# Reading a Designed Interface: A Small Helical Binder on an HxlR-like Transcription Factor

The target is an HxlR-like transcription factor from Microbacteriaceae, a member of a family of DNA-binding regulators.

Target sequence: MKKTLRSDCPIAASLDILGDRWTMLILRDMLLGGKSQFGEFAAAEGVATNILADRLATLVERGIIERVPDEADRRKYHYRVLRPGVELLPVIAELVVWGVKNTDVPPSAEFESMLNSDTRAAFVGERTKQLLAQI

The binder is a 64-residue minibinder, and this is its starting sequence: QRRRRRRRRRRRLRKARLKLEIMMEFYDEYMEAREKGDEIPGFNMEEFEEAIRDVMEEIKELLQ

Co-folded model of the target and the binder:
């Protein structure tokens, strides 16, 4: 007997994890921005701390990121993207392209390398190598 | 059906405990920053305390 309201579609399954604005912005901050600490995530977006903690907990539980004690100060933690998370970099890059084309966001130099398909592919490839080297 | 419910409960409990750990570690970082005179934008202690209480209640329910 089928009791779930969600289909077996891979997109639907992905949205169980990723279908939240805060999750995608955390991943933006990690994958594009190189951010690794709780206080850095979505700082400009006004996210409540309980929401941020919930989203980080989900990402850790799902094996997308990991929580790592800081070597210099054991009371502090960093978050590090794991391979399933690194694999989301092309998805984030395509979201930038779609957002620039289809919404009223102002132009931004920080995303310019992603707007052309060749430079986007080069950026994604280089950034992927950097992120995987840190695992 | 009983096995599925138990697996969901265990998964929810692990996440709730992890969320609590993350929040408490941030609280420690917040208190350290305040002691040094630094600001943490957007932090609201009342909101934080309510969220902690909510997580604690969820854990209590899941342990029943």
């Amino acid at each position: 007997m089928k009791k779930t309201l969600r289909s077996d579609c891979p997109i639907a399954a992905s949205l169980d994890i990723l279908g939240d604005r805060w999750t995608m912005l955390i991943l933006r901050d990690m994958l594009l921005g190189g951010k690794s600490q709780f206080g850095e995530f979505a700082a400009a977006e006004g996210v409540a701390t309980n929401i941020l903690a919930d989203r980080l907990a989900t990402l850790v539980e799902r094996g997308i990121i990991e929580r790592v004690p800081d070597e210099a100060d054991r009371r502090k933690y960093h978050y590090r993207v794991l391979r399933p998370g690194v694999e989301l970099l092309p998805v984030i890059a395509e979201l930038v392209v779609w957002g620039v084309k289809n919404t009223d966001v102002p132009p931004s130099a920080e995303f310019e390398s992603m707007l052309n398909s060749d430079t986007r592919a080069a950026f994604v490839g280089e950034r992927t190598k950097q992120l995987l080297a840190q695992i | 059906q009983r096995r599925r419910r138990r697996r969901r409960r265990r998964r929810r409990l692990r996440k709730a405990r992890l969320k609590l750990e993350i929040m408490m570690e941030f609280y420690d970082e917040y208190m350290e920053a305040r002691e040094k005179g630094d600001e943490i934008p957007g932090f609201n202690m009342e909101e934080f305390e309510e969220a902690i209480r909510d997580v604690m209640e969820e854990i209590k329910e899941l342990l029943q």

All structures and all verdicts on binding here come from computation; nothing was measured at the bench.

The site mixes greasy and charged surface. Target helices supply Phe38, Leu52, Ala53, Leu56, Ala57 and Val60, with Asp54 and Glu61 nearby. Arg67 and Tyr77 lie on strands, Asp73 and Arg75 in a loop. The binder answers mostly with helix 1: its Leu18, Ile22, Met23 and Phe26 meet the apolar patch, while Lys15, Lys19, Glu21, Glu25 and Glu32 pair with target charges. Ala51, on helix 2, packs against target Asn50.

Each mutant below was built on the running best and compared with it; a mutant that did better became the new running best.

## 1. Phe26Met

Binder Phe26, on helix 1, packed against target Phe38 and Thr49. With methionine there, predicted binding was greatly improved, and the swap was carried forward. Met26 kept both contacts and added target Leu52 and Ala53. A slimmer apolar side chain probably suits this greasy pocket better than a bulky ring.

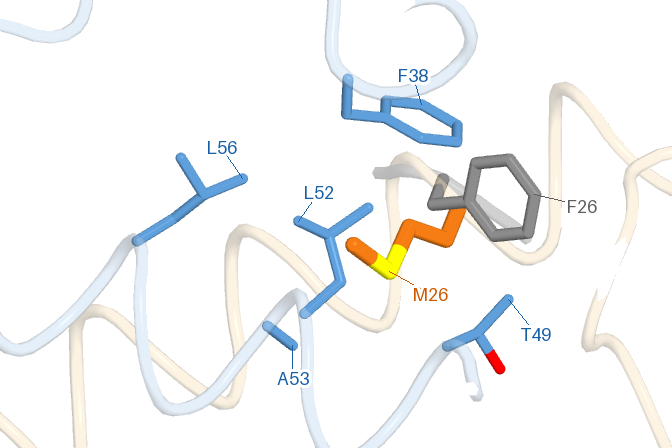
Phe26Met beside target Phe38, Thr49, Leu52, Ala53 and Leu56, with the old side chain in gray, the new one in orange and the target in blue. The close-ups each come from a single predicted structure, whose polar contacts are dashed; the text counts only contacts that most of the models share.

## 2. Leu18Lys, Glu25Val and Gly42Ala

On helix 1, Leu18 packed on target Ala57 and Val60, while Glu25 formed a salt bridge with Arg67, packed on Phe38 and Tyr77, and hydrogen-bonded to the backbone of Tyr77. Loop residue Gly42 only grazed Val47, Ala48 and Thr49. The triple mutant was computed to be strongly unfavorable and was dropped. Its modelled pose was too uncertain to read new contacts from. Lys18 would set a charge against an apolar patch, which may have hurt, but the three effects cannot be separated.

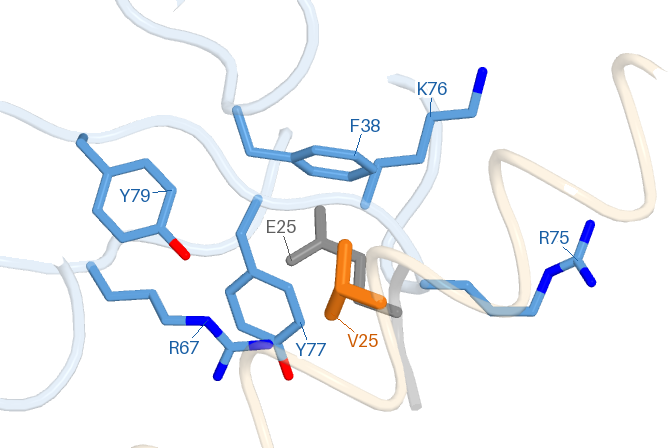
Glu25Val, with the variant laid onto the earlier design's pose, near target Phe38, Arg67, Tyr77 and Tyr79.

## 3. Arg11Lys, Leu18Ala and Phe43Trp

Arg11 packed on and paired with target Glu61, though it sat near the like-charged Arg62. Leu18 covered Ala57 and Val60, and loop residue Phe43 packed on Thr49. This mutant was far inferior by the score, so the running best stood. Lys11 now merely brushed Glu61 and Ala18 merely brushed Ala57, while Trp43 still packed on Thr49. Alanine's smaller apolar surface may be part of the cost.

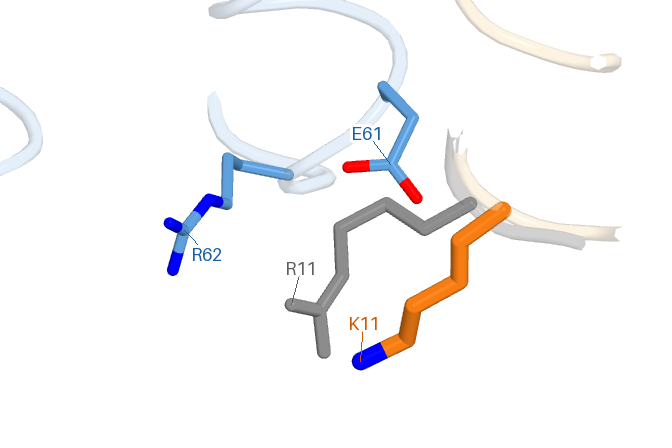
Arg11Lys beside target Glu61 and Arg62.

## 4. Glu25Leu, Met26Val and Phe43Leu

Before the swaps, Glu25 held target Arg67 and Tyr77, Met26 spanned Phe38, Thr49, Leu52 and Ala53, and Phe43 packed on Thr49. The new trio was predicted to bind much worse and was not kept. Leu25 touched only Tyr77, Val26 only Phe38, and Leu43 had little hold on Thr49. Valine is shorter than methionine, which may explain the contacts lost at 26, but blame cannot be divided among the three.

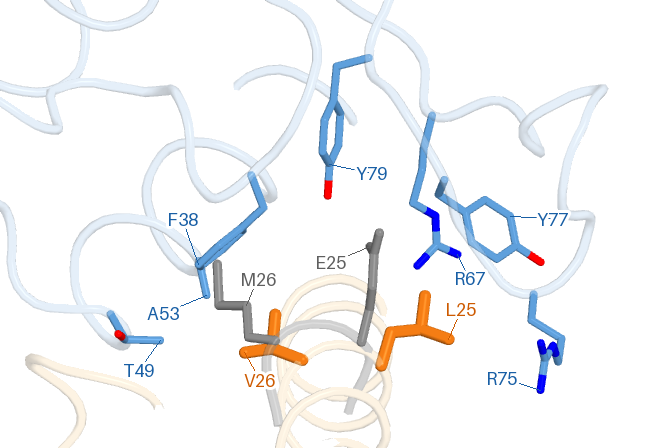
Glu25Leu and Met26Val near target Phe38, Thr49, Ala53, Arg67 and Tyr77.

## 5. Ile40Leu, Gly42Asn and Val55Thr

Neither Ile40, in the loop, nor Val55, on helix 2, had a steady target contact, and Gly42 only skimmed Val47, Ala48 and Thr49. Predicted binding was improved, and all three swaps joined the running best. Leu40 now packed on target Phe38. The Asn42 side chain hydrogen-bonded to the backbone of Phe38 and Phe41 and packed on Phe38, Val47 and Leu52, while its own backbone bonded to Thr49. Thr55 still touched nothing. Asparagine offers a polar side chain that glycine lacks, a likely but unisolated source of the gain.

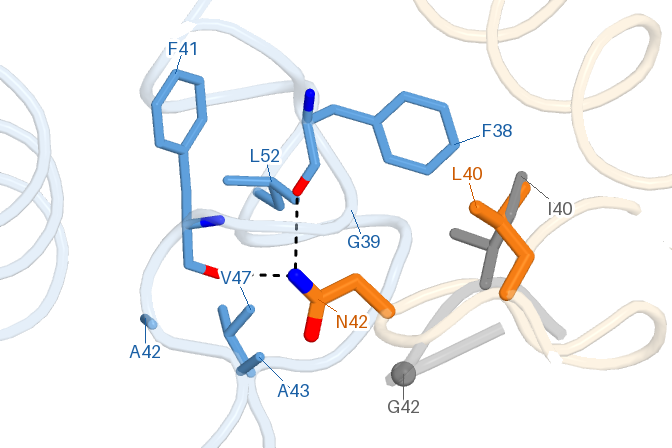
Gly42Asn and Ile40Leu, with the old binder laid onto the new pose, near target Phe38, Phe41, Ala43, Val47 and Leu52.

## 6. Leu18Ile, Glu25Gly and Glu47Val

Leu18 packed on target Val60 and Glu61. Glu25 paired with Arg67, packed on Tyr77 and hydrogen-bonded to Tyr79. Glu47, on helix 2, packed on Ala48 and bonded to Thr49, both side chain and backbone. Predicted binding was essentially unchanged, and the running best stayed as it was. Ile18 touched Ala57, Val60 and Glu61; Gly25 and Val47 made only faint contact, with Arg67 and Asn50. Isoleucine is as apolar as leucine, so an even trade at 18 is plausible.

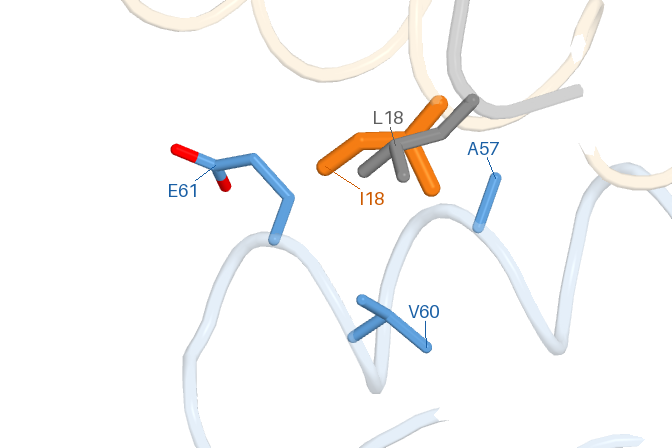
Leu18Ile over target Ala57, Val60 and Glu61.

## 7. Leu18Ala, Glu25Asp and Glu32Thr

Here Leu18 packed on target Val60 and Glu61, Glu25 held Arg67, Tyr77 and Tyr79, and Glu32 sat near Asp73, a like charge. The mutant was predicted to bind worse and was set aside. Ala18 packed on Ala57 and Val60; Asp25 kept Arg67 and Tyr77 but lost Tyr79; Thr32 touched nothing steadily. These contacts do not show which swap was responsible.

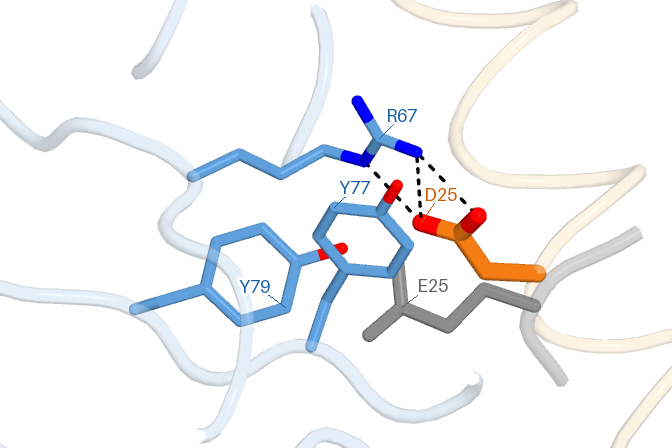
Glu25Asp near target Arg67, Tyr77 and Tyr79.

## 8. Met23Leu

Met23, on helix 1, packed on target Ala53. Leucine in its place was superior by the score, and it entered the running best. Leu23 packed on the same Ala53. Elsewhere, binder Lys19 gained a hydrogen bond to Asn50, while Leu40 lost its packing on Phe38. Both side chains are apolar, and the contacts alone do not explain the gain.

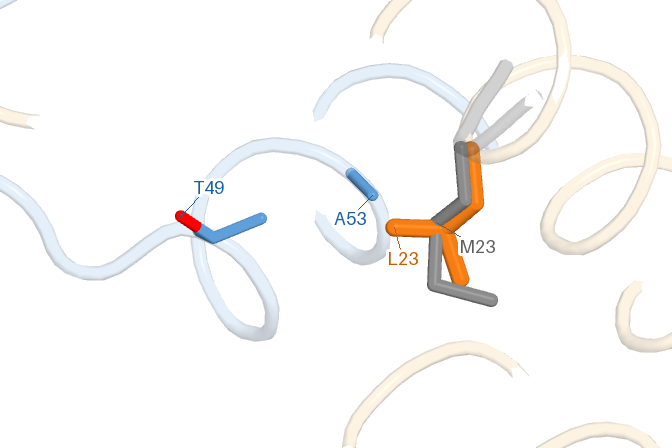
Met23Leu beside target Thr49 and Ala53.

## 9. Leu18Ile, Glu21Asp and Glu25Gly

Leu18 packed on target Ala57, Val60 and Glu61, while Glu21 and Glu25 both formed salt bridges with Arg67. The score found no real difference, and the swaps were not adopted. Ile18 kept all three contacts, Asp21 met Arg67 only through a backbone hydrogen bond, and Gly25 barely reached it. Binder Arg11 and Arg14 newly packed on Glu61, an attraction of opposite charges that may have offset the losses.

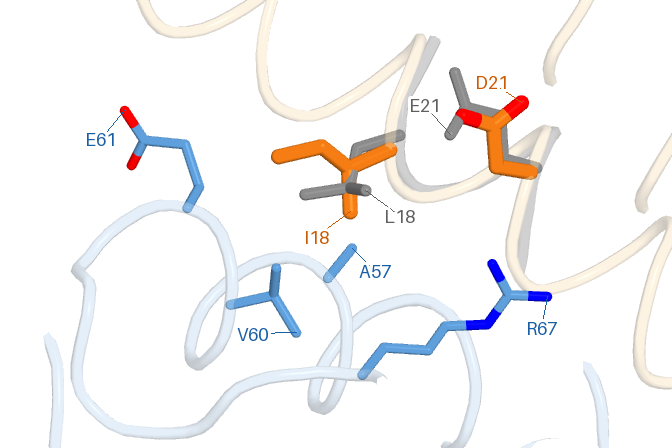
Leu18Ile and Glu21Asp near target Ala57, Val60, Glu61 and Arg67.

## 10. Glu21Asp

This swap, now on its own, again replaced the Glu21 that paired with target Arg67. Predicted binding was reduced, and glutamate stayed. Asp21 kept only a backbone hydrogen bond to Arg67. Its side chain is shorter, which probably weakens the charge pairing, though the same swap cost nothing clear alongside Ile18 and Gly25.

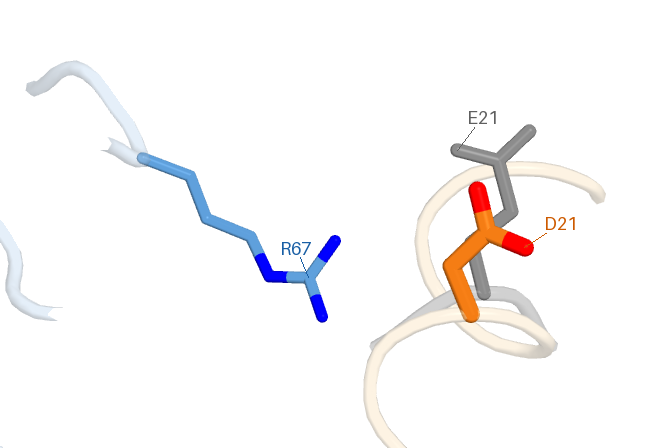
Glu21Asp beside target Arg67.

## 11. Lys15Ala, Met26Lys and Tyr30Trp

Lys15 formed a salt bridge with target Asp54, packed on Ala57 and Thr58, and hydrogen-bonded to Thr58. Met26 packed on Phe38, Leu52 and Ala53; Tyr30 grazed Phe38. Together the swaps were computed to be unfavorable, and none was retained. Ala15 packed only on Glu61, Lys26 only on Phe38, and Trp30 on nothing steady. Losing a positive charge opposite Asp54 and placing one in the greasy pocket could both contribute.

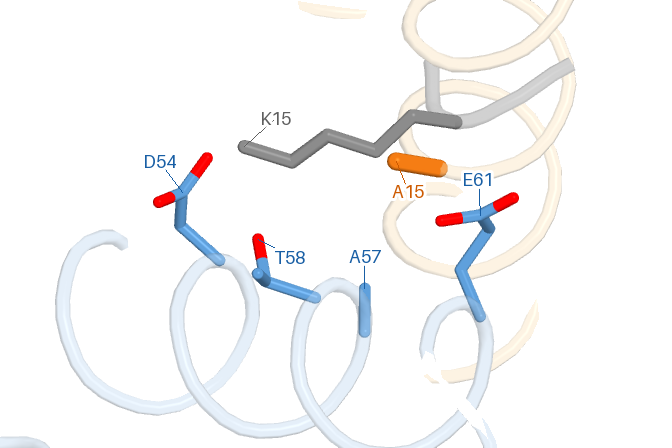
Lys15Ala near target Asp54, Ala57, Thr58 and Glu61.

## 12. Arg11His, Leu18Ser and Glu25Tyr

Arg11 was only skimming target Glu61, Leu18 packed on Ala57, Val60 and Glu61, and Glu25 held Arg67 and Tyr77. Predicted binding came out level, so the running best was left alone. His11 packed on and hydrogen-bonded to Glu61, and Ser18 made only light contact. Tyr25 packed on Phe38, Lys76 and Tyr77 and bonded to the backbone of Tyr77. The aromatic contacts at 25 may have balanced what serine gave up.

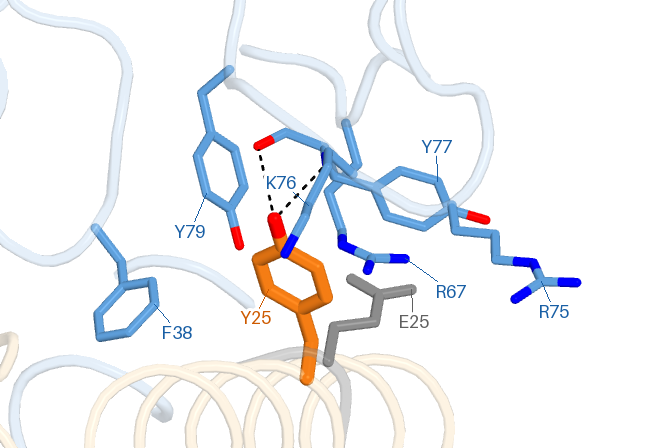
Glu25Tyr near target Phe38, Arg67, Lys76 and Tyr77.

## 13. Glu32Pro

Glu32, on helix 1, formed a salt bridge with target Arg75 while lying near the like-charged Asp73. The proline mutant was inferior by the score and went no further. Pro32 had no steady target contact. Loss of the negative charge facing Arg75 is a likely reason.

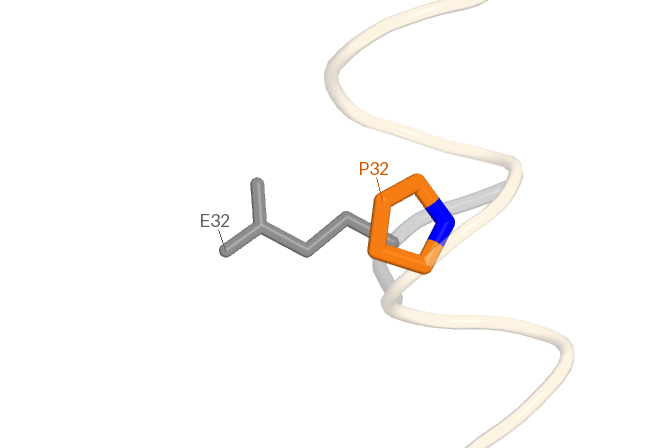
Glu32Pro, with the old binder laid onto the new pose and no target residue close enough to be drawn.

## 14. Ile22Phe

Ile22 packed on target Ala53, Leu56, Ala57 and Arg67. Phenylalanine there was predicted to bind far worse, and isoleucine remained. Phe22 still met Leu56, Ala57 and Arg67 and added Val60 and Tyr79, but lost Ala53. More contacts did not mean a better score; the larger ring may simply fit poorly.

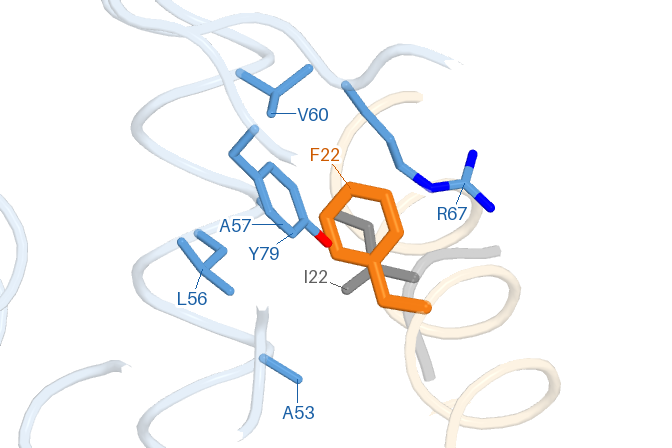
Ile22Phe near target Ala53, Leu56, Ala57, Val60, Arg67 and Tyr79.

## 15. Glu25Gly

Glu25 packed on target Arg67 and Tyr77 and formed a salt bridge with Arg67. Removing its side chain left predicted binding about the same, and glutamate was retained. Gly25 scarcely touched Arg67. Glu21 still paired with Arg67, which may be why the loss mattered little.

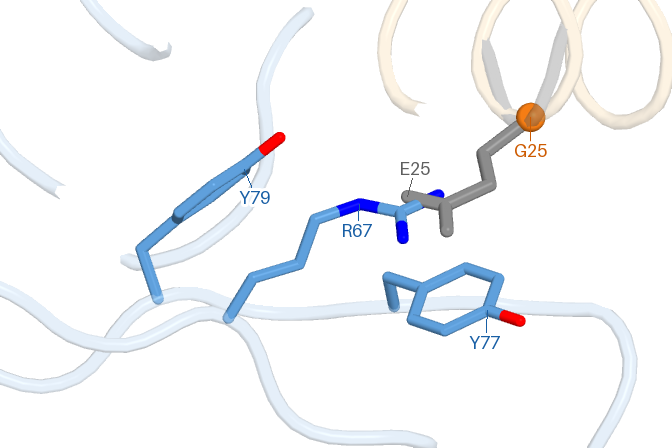
Glu25Gly near target Arg67, Tyr77 and Tyr79.

## 16. Lys19Arg, Glu29Leu and Phe43Gly

Lys19 hydrogen-bonded to target Asn50 and packed on Ala53 and Asp54. Glu29 packed on Phe38 and Lys76 and bonded to the backbone of Tyr77. Phe43 packed on Phe38, Gly39, Thr49 and Leu52. The mutant was computed to be highly unfavorable and was rejected. Arg19 gained a salt bridge with Asp54, Leu29 kept only Lys76, and Gly43 touched nothing. Losing the whole aromatic side chain at 43 is a plausible major cost, though not an isolated one.

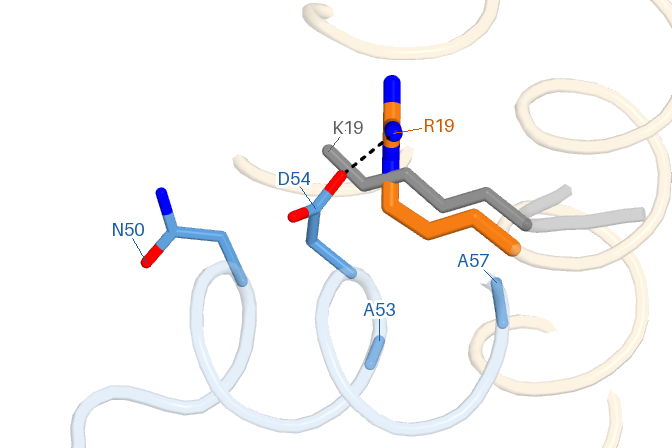
Lys19Arg near target Asn50, Ala53, Asp54 and Ala57.

## 17. Glu21Lys, Tyr30Arg and Phe48Leu

Glu21 paired with target Arg67, Tyr30 brushed Phe38, and Phe48, on helix 2, packed on Thr49. Predicted binding was reduced, and the running best held. Lys21 had only a backbone hydrogen bond to Arg67, Arg30 made no steady contact, and Leu48 barely met Thr49. Lysine sets like charge against Arg67, a probable contributor.

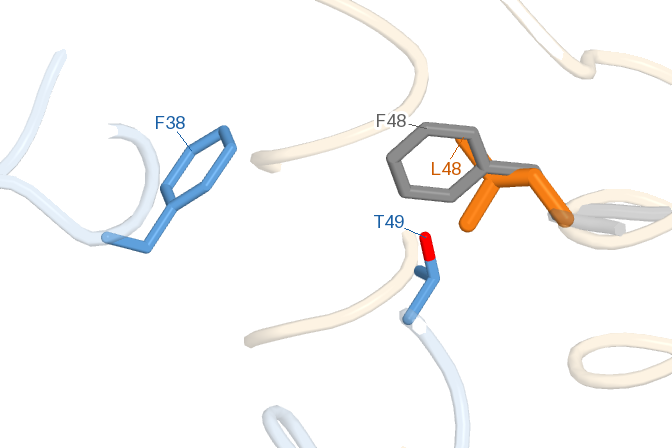
Phe48Leu near target Phe38 and Thr49.

## The best design

The overall best carries Phe26Met, Ile40Leu, Gly42Asn, Val55Thr and Met23Leu, and is predicted to bind far better than the starting design.

Final sequence: QRRRRRRRRRRRLRKARLKLEILMEMYDEYMEAREKGDELPNFNMEEFEEAIRDTMEEIKELLQ

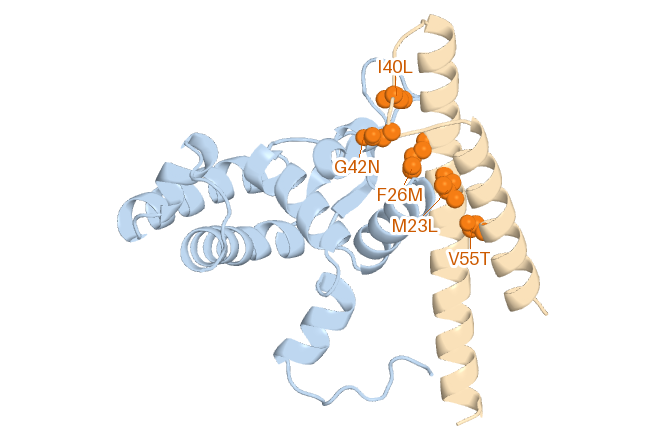
The whole final complex, with the target in pale blue, the binder in pale orange and the side chains that differ from the start as orange spheres.

## What this target wants from a binder

The predictions favor a helix with an apolar stripe flanked by charges. In the stripe, position 26 wants a slim, flexible apolar side chain: methionine beat phenylalanine outright, and valine and lysine appeared only in losing combinations. Position 22 favors isoleucine over the bulkier phenylalanine, and 23 favors leucine over methionine. Position 18 looks more forgiving, since isoleucine and even serine appeared in mutants that broke even, but lysine and alanine appeared only in losing ones.

Among the charges, glutamate at 21 suits target Arg67, though aspartate's penalty was not consistent. Glutamate at 32 is preferred over proline, and lysine at 15 fits Asp54, though its removal was never tested alone. Position 25 is tolerant: glycine did as well as glutamate.

In the loop, phenylalanine at 43 looks worth keeping, because every mutant that replaced it scored far worse, always with other swaps present. Asparagine at 42 is promising but arrived with two companions. What to avoid, on these predictions, is extra bulk at 22, charge in the greasy pocket, and positive charge facing Arg67.